Scientist: The target is a DNA-binding helix-turn-helix protein from Providencia: MHTMIEIDDKNPSSKKGITIYTKAVGYEIYLLRKRRLLSGKELANLLNISQQQVSRYERGICNITIDMLIQVLNVLKMPIQDFLDRAIIRVSIMKFKLNSIGSKDISLLKNNFVK

The starting design is a nanobody: QVQLVESGGGLVQPGGSLRLSCAASGFTSPTSYNNVMGWFRQAPGQGLEAVAAIIYSGRFTYYADSVKGRFTISRDNSKNTLYLQMNSLRAEDTAVYYCAAADINFAGGGNDPTYWGQGTLVTVSS

Modelled complex:
């Protein structure tokens, strides 16, 4: 186990330019690809980019341009408005899970359950 | 000042139905685009599971695979109330159900506040 690196851990975006939004968008692209029964390589071929780049978008470890997102959504036959709504909900779910660690839910659980 | 109060939990037999409500107060911001409400649940000894979510307009909803086709989320923005209609209930749906809300501010860098209700217990048992 190696814990090192001195970077600003207090920043919600611990990596430069990568945020919870980047992660949510990537995950929704991954889900859309899977729903279309496409491999990462097949999607990469349709987009004329490398399979590695598709993987990076889906894992949310690099940002995606608006033009590339539009191309992805055209290939996956997803209207951009619907995709943005999915991404907004995904961000909310991720935030709810993150903030549940700091919530007062233990006292609520104890009141509703015998210990 | 946001308060979320759940109601409608209780004991029900497998195959039965329940309707949960969540009354929200203290939301005075006109953030219709960015307001998301949802239901989460936690069974004894389990982590928190997202059940369903809905954007302010009602235009788009999310459901966990385990509840698709059985649960319906809706909201009445004139009453600031969120609903979860639960049909065809199963023993594995037994959990404390929590209402949650967030205003998502794209300019805020992901530091938007989230709010939680106290939870309402749903027990599905013969």
């Amino acid at each position: 186990m190696h814990t090192m690196i001195e970077i600003d851990d207090k920043n919600p975006s611990s990596k430069k330019g990568i945020t919870i939004y980047t992660k949510a968008v990537g995950y929704e692209i991954y889900l859309l690809r899977k729903r279309r029964l496409l491999s990462g390589k097949e999607l990469a071929n349709l987009l004329n980019i490398s399979q590695q780049q598709v993987s990076r978008y889906e894992r949310g470890i690099c940002n995606i341009t608006i033009d590339m997102l539009i191309q992805v959504l055209n290939v996956l036959k997803m209207p951009i408005q619907d995709f943005l709504d999915r991404a907004i909900i995904r961000v909310s779910i991720m935030k709810f899970k993150l903030n549940s660690i700091g919530s007062k839910d233990i006292s609520l659980l104890k009141n509703n359950f015998v210990k | 000042q946001v308060q979320l109060v759940e109601s409608g939990g209780g004991l029900v037999q497998p195959g039965g139905s329940l309707r949960l409500s969540c009354a929200a107060s203290g939301f005075t911001s006109p953030t219709s685009y960015n307001n998301v409400m949802g239901w989460f649940r936690q069974a004894p000894g389990q982590g928190l599971e997202a059940v369903a979510a809905i954007i302010y307009s009602g235009r788009f909803t999310y459901y966990a695979d385990s509840v698709k086709g059985r649960f319906t989320i809706s909201r009445d923005n004139s009453k600031n109330t969120l609903y979860l209609q639960m049909n065809s209930l199963r023993a594995e749906d037994t959990a404390v159900y929590y209402c949650a809300a967030a205003d998502i501010n794209f300019a805020g860098g992901g530091n938007d506040p989230t709010y939680w209700g106290q939870g309402t217990l749903v027990t599905v048992s013969s």

With residues numbered sequentially along each chain, not by an antibody scheme, how does it sit?

Colleague: Every structure and outcome here is computed, not measured. The nanobody lies along a target helix. CDR2 meets the target's Asp82, Asp85, Arg86, Ile89 and Ile93, while CDR1 touches Ile88 and Ser92. CDR3 reaches from Tyr21 to Lys95, Phe96 and Asn99, and the binder's framework residues Phe40 and Trp116 also rest against Phe96. This design is our template until another outperforms it.

Scientist: What does p.Ile104Phe do? In CDR3, Ile104 touches the target's Tyr21, Val91, Ser92 and Lys95.

Colleague: Predicted affinity is about the same. The phenylalanine trades Ser92 for target Ile88, the pose shifts, and hydrogen bonds to target Tyr21 and Asn99 disappear. Those losses may offset the new packing.

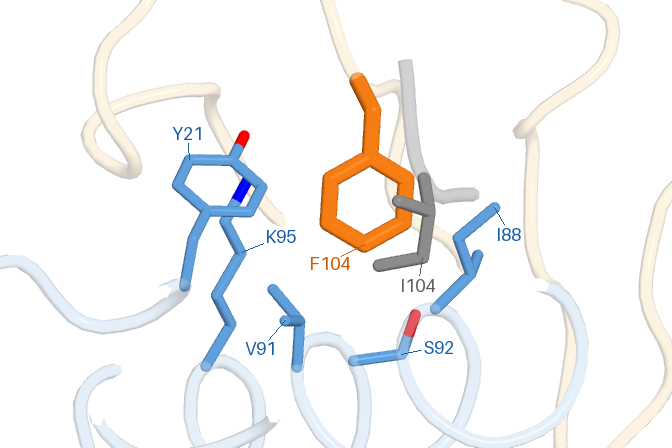
Close-up of p.Ile104Phe, with the old side chain gray, the new one orange, and target Tyr21, Ile88, Val91, Ser92 and Lys95 blue. Here and below, any dashes link polar atoms that lie close in one sampled model; some don't hold up in repeat predictions, and the text doesn't count them.

Scientist: And p.Arg59Tyr/p.Tyr62Arg/p.Asn105His?

Colleague: In CDR2, Arg59 forms salt bridges with target Asp82 and Asp85, and Tyr62 covers target Ile89 and Ile93. In CDR3, Asn105 has a backbone hydrogen bond to target Tyr21. The design underperforms in silico and has no reliable pose. Removing salt bridges and putting a charge against isoleucines could both hurt, but the mutations cannot be judged separately.

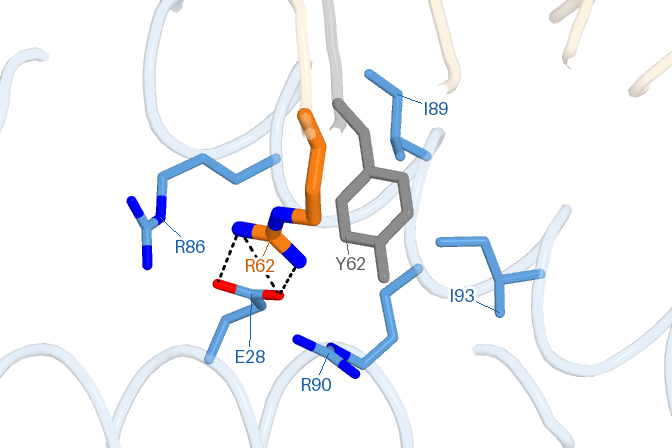
The p.Tyr62Arg mutation beside target Arg86, Ile89, Arg90 and Ile93.

Scientist: What about p.Arg59Tyr/p.Phe60Pro/p.Asp112Tyr?

Colleague: Besides the salt-bridging arginine, this replaces CDR2's Phe60, which lies against target Asp85, Arg86 and Ile89, and CDR3's Asp112, which grazes target Tyr21 and Lys95. Computed binding goes down, and the placement is uncertain. The lost charge pairing may matter, or proline may distort the loop.

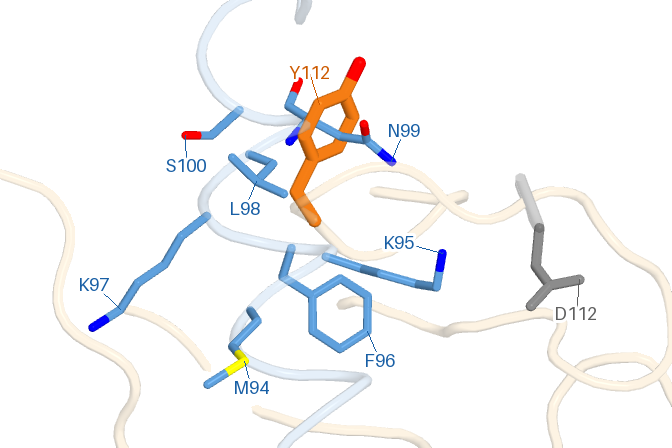
The p.Asp112Tyr mutation laid onto the template's pose, near target Lys95, Phe96 and Asn99.

Scientist: CDR2's Ile55 touches target Asp85 and Ile89. How does p.Ile55Ala fare?

Colleague: It comes out level in the prediction. Alanine keeps only Ile89, but the binder shifts and its Phe60 reaches target Asp82. The larger side chain seems dispensable here, though the template keeps it.

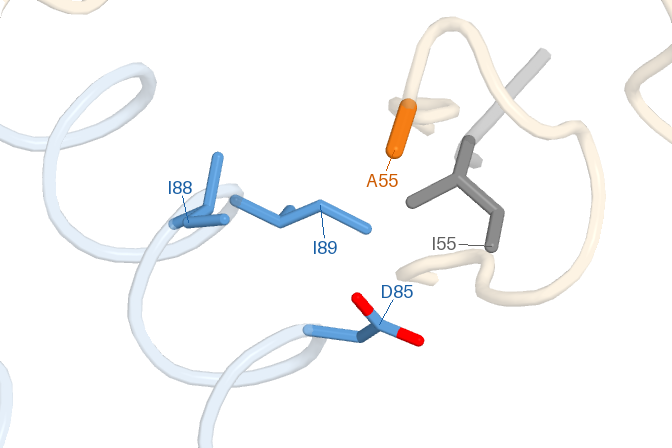
The p.Ile55Ala mutation with target Asp85, Ile88 and Ile89.

Scientist: In CDR3, Ala102 sits against target Phe96. What happens with p.Ala102Met?

Colleague: Computed binding hardly moves. Methionine adds target Ser92 and Lys95, while in the shifted pose binder Ile104 exchanges Lys95 for Ile88. A flexible side chain apparently fits, but may mostly redistribute the packing.

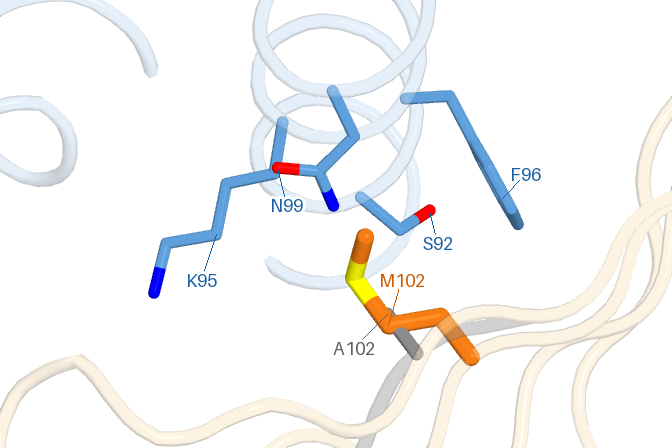
The p.Ala102Met mutation among target Ser92, Lys95, Phe96 and Asn99.

Scientist: And p.Phe106Glu, replacing a CDR3 ring that leans on target Tyr21 and Ile88?

Colleague: The modelled interaction is about as strong as before. Glutamate finds no stable partner, and the pose moves. Binder Ile104 picks up Ile88 and takes over the backbone hydrogen bond to Tyr21, which may compensate. Binder Gly110 loses its hydrogen bond to target Lys95, and binder Lys68 approaches the similarly charged target Arg35.

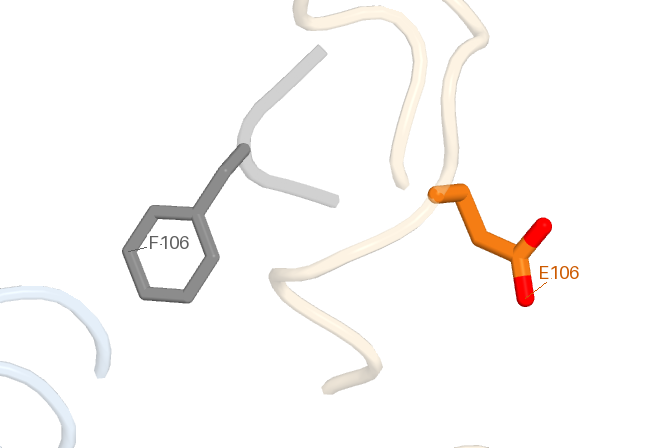
The p.Phe106Glu mutation, with the old binder laid onto the new pose.

Scientist: How about p.Tyr62Leu/p.Ile104Leu/p.Asn105Ser?

Colleague: These alter CDR2's cover over target Ile89 and Ile93, and the CDR3 pair that meets target Tyr21, Val91, Ser92 and Lys95. Predicted affinity is lower, with no dependable pose. Both leucines are hydrophobic, so side-chain shape may matter, although the serine could also be responsible.

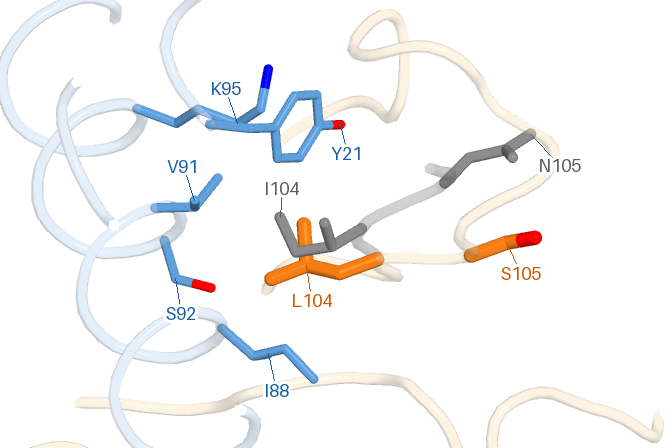
The p.Ile104Leu/p.Asn105Ser mutations laid onto the template's pose, with target Tyr21, Ile88, Val91, Ser92 and Lys95.

Scientist: CDR2's Ala53 only brushes target Ile89. What does p.Ala53Arg give?

Colleague: The modelled interaction gets weaker, and the binder cannot be placed with confidence. A long, charged side chain probably has little room beside that hydrophobic residue, and target Arg86 and Arg90 may repel it.

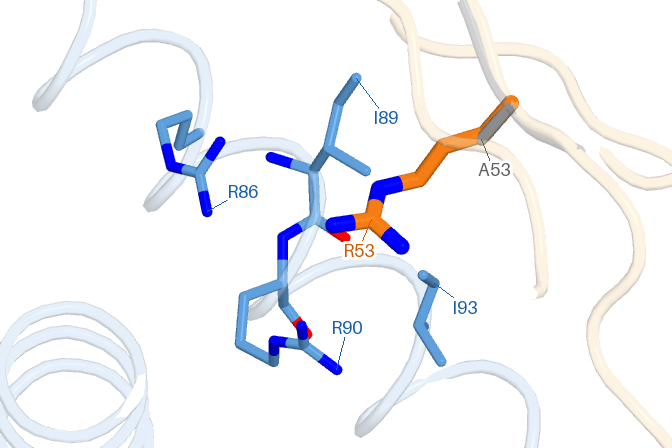
The p.Ala53Arg mutation laid onto the template's pose, near target Arg86, Ile89, Arg90 and Ile93.

Scientist: And p.Ala101Ile, where CDR3 makes marginal contact with target Phe96?

Colleague: It ties with the template in silico. Isoleucine still only grazes Phe96, so the added bulk seems to go unused. As the pose shifts, binder Ile104 leaves target Val91, and binder Gly110 loses its hydrogen bond to target Lys95.

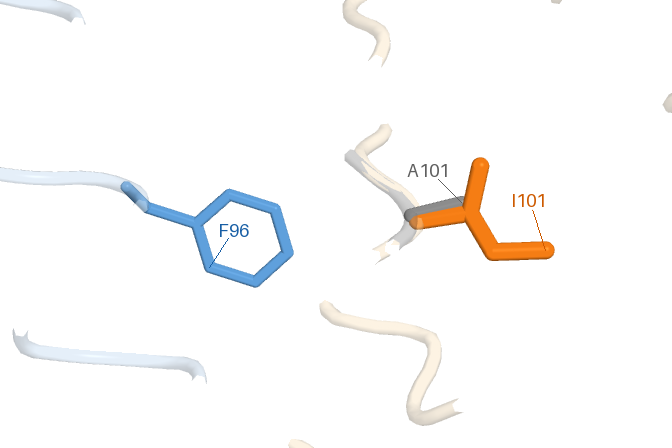
The p.Ala101Ile mutation and target Phe96, with the old binder laid onto the new pose.

Scientist: What comes of p.Ile55Asn/p.Tyr62Leu/p.Ala102Trp?

Colleague: The two CDR2 residues together touch target Asp85, Ile89 and Ile93, and the CDR3 alanine touches Phe96. This design comes out behind in the prediction, without a trustworthy pose. Thinner hydrophobic cover or crowding by tryptophan could explain it. The starting design remains the template.

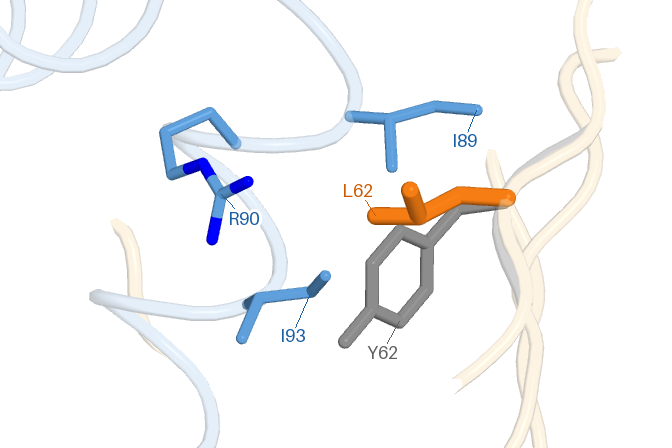
The p.Tyr62Leu mutation laid onto the template's pose, with target Ile89, Arg90 and Ile93.

Scientist: What about p.Phe60Thr, at the CDR2 ring lying on target Asp85, Arg86 and Ile89?

Colleague: Predicted affinity is higher, and this becomes the template. Threonine still touches Asp85 and Ile89 and now hydrogen-bonds to Asp85. Having both a hydroxyl and a methyl group probably suits this border between acidic and hydrophobic surface. The gain comes even though binder Arg59 loses its salt bridge to target Asp82, and binder Asn105 its hydrogen bond to target Tyr21.

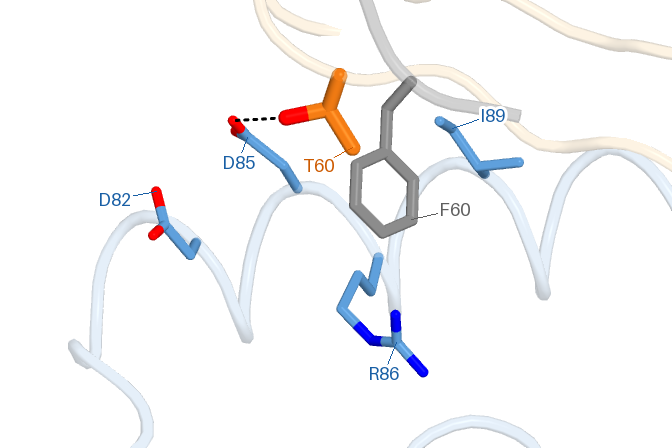
The p.Phe60Thr mutation with target Asp82, Asp85, Arg86 and Ile89.

Scientist: CDR3's Thr114 touches target Lys95 and Phe96 and hydrogen-bonds to Asn99. How does p.Thr114Val do?

Colleague: Computed binding goes up, so the template takes this mutation too. Valine rests against Phe96 and Asn99, while binder Trp116 now supplies a hydrogen bond to Asn99. Swapping a hydroxyl for a methyl likely gives the aromatic ring a better neighbour without leaving the asparagine unpaired.

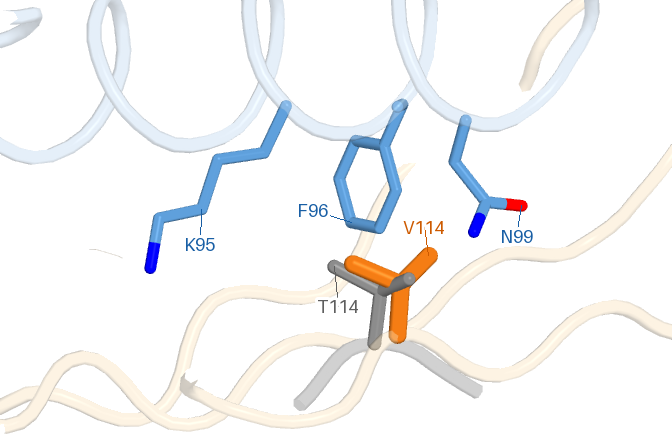
The p.Thr114Val mutation beside target Lys95, Phe96 and Asn99.

Scientist: And p.Tyr33Lys/p.Ala100Ile/p.Phe106Leu?

Colleague: CDR1's Tyr33 touches target Ile88 in the starting design but has no consistent contact in this template. In CDR3, Ala100 meets target Phe96, and Phe106 meets target Tyr21 and Ile88. The design outperforms the template in silico, and all three mutations carry forward. Lys33 has no stable partner, Ile100 and Leu106 keep their predecessors' contacts, and binder Val114 gains target Lys95. Fuller packing around Phe96 is plausible, but no single mutation can take the credit.

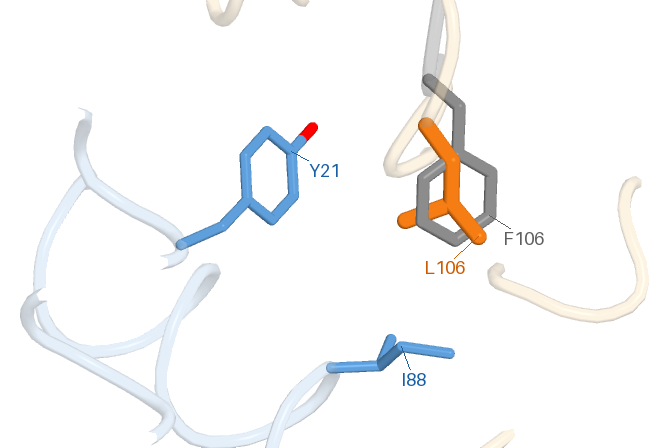
The p.Phe106Leu mutation with target Tyr21 and Ile88.

Scientist: What does p.Ala102Ile do to the CDR3 alanine facing target Phe96?

Colleague: Predicted affinity is far lower, and no reliable pose emerges. Since methionine is tolerated here in the starting design, size alone is an unlikely explanation. Isoleucine branches close to the backbone and may crowd the site, especially with binder Ile100 now against the same ring. Alanine stays.

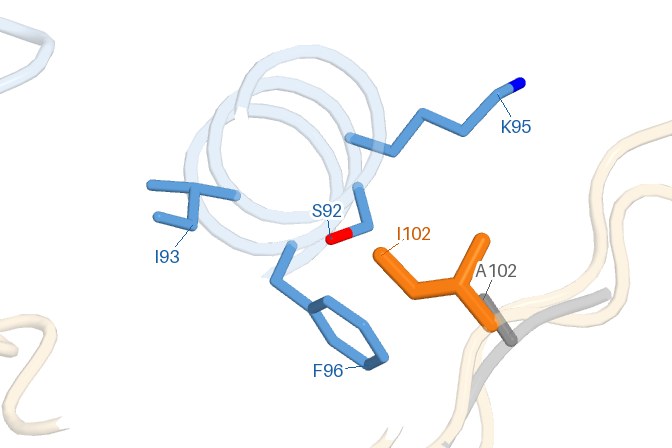
The p.Ala102Ile mutation laid onto the template's pose, among target Ser92, Ile93, Lys95 and Phe96.

Scientist: CDR3's Tyr115 only skims target Phe96. What about p.Tyr115His?

Colleague: Computed binding is essentially unchanged. Histidine makes the same glancing contact, which suggests that this side chain contributes little. The template keeps tyrosine.

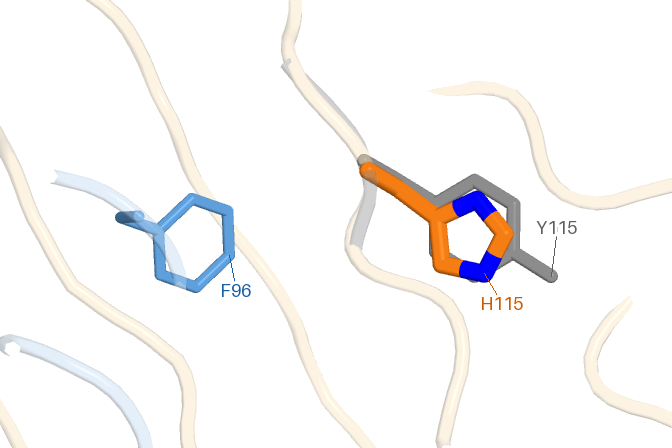
The p.Tyr115His mutation near target Phe96.

Scientist: And p.Tyr115Trp, at that same lightly touching position?

Colleague: The prediction puts it on a par with the template, which stays as it is. The larger ring still scarcely reaches target Phe96, and binder Gly110 loses its backbone hydrogen bond to target Lys95. The position probably lies too far toward the edge for ring size to help.

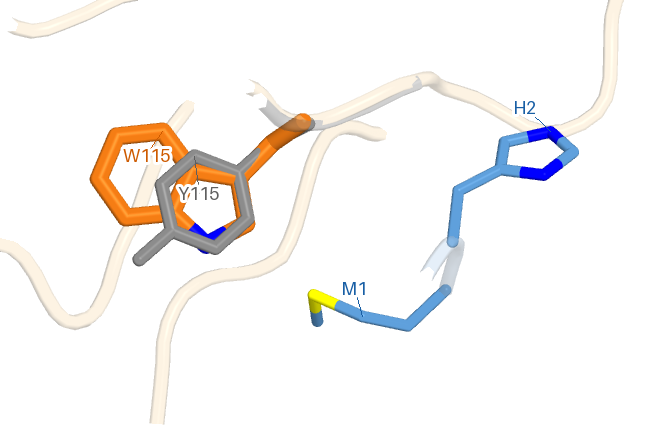
The p.Tyr115Trp mutation and target Met1 and His2, with the old binder laid onto the new pose.

Scientist: Which design is best overall?

Colleague: The one carrying p.Tyr33Lys/p.Phe60Thr/p.Ala100Ile/p.Phe106Leu/p.Thr114Val. It comes out far ahead of the start in the prediction, and its interface is modelled with confidence. Its sequence is: QVQLVESGGGLVQPGGSLRLSCAASGFTSPTSKNNVMGWFRQAPGQGLEAVAAIIYSGRTTYYADSVKGRFTISRDNSKNTLYLQMNSLRAEDTAVYYCIAADINLAGGGNDPVYWGQGTLVTVSS

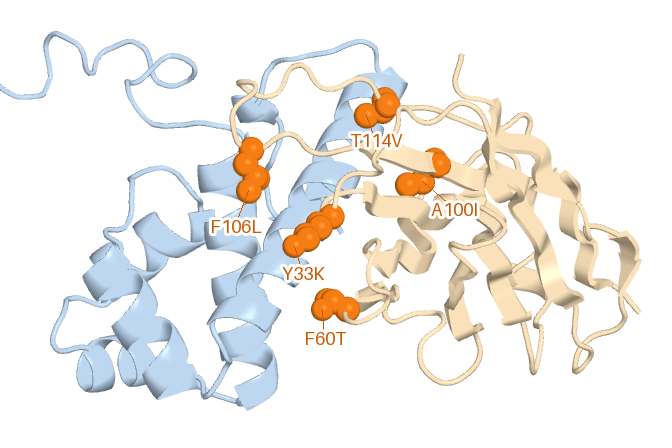
The whole final complex, with the target pale blue, the binder pale orange, and side chains that differ from the start as orange spheres.

Scientist: So what does this target want from a binder?

Colleague: The predictions favor hydrophobic cover along the helix, with polar partners at either end. Target Phe96 is surrounded by the binder's Phe40, Ile100, Ala102, Val114 and Trp116. Valine does better than threonine at 114, with Trp116 hydrogen-bonding to target Asn99. Binder Val36, Ile55 and Tyr62 cover target Ile88, Ile89 and Ile93, and binder Ile104 and Leu106 extend the packing to target Val91 and Tyr21. Backbone hydrogen bonds link binder Asn105 and Gly110 to target Tyr21 and Lys95. At target Asp85, the favored arrangement is a small hydrogen-bonding side chain at binder position 60 beside the positive Arg59.

The predictions argue against arginine at binder position 53 and isoleucine at 102. Every design replacing Arg59 or Tyr62 also falls behind, though always with other mutations present, so keeping them is prudent rather than proven necessary. Binder positions 55, 101, 104, 106 and 115 tolerate the single substitutions tried, but extra bulk at 101, 104 or 115 brings no predicted gain.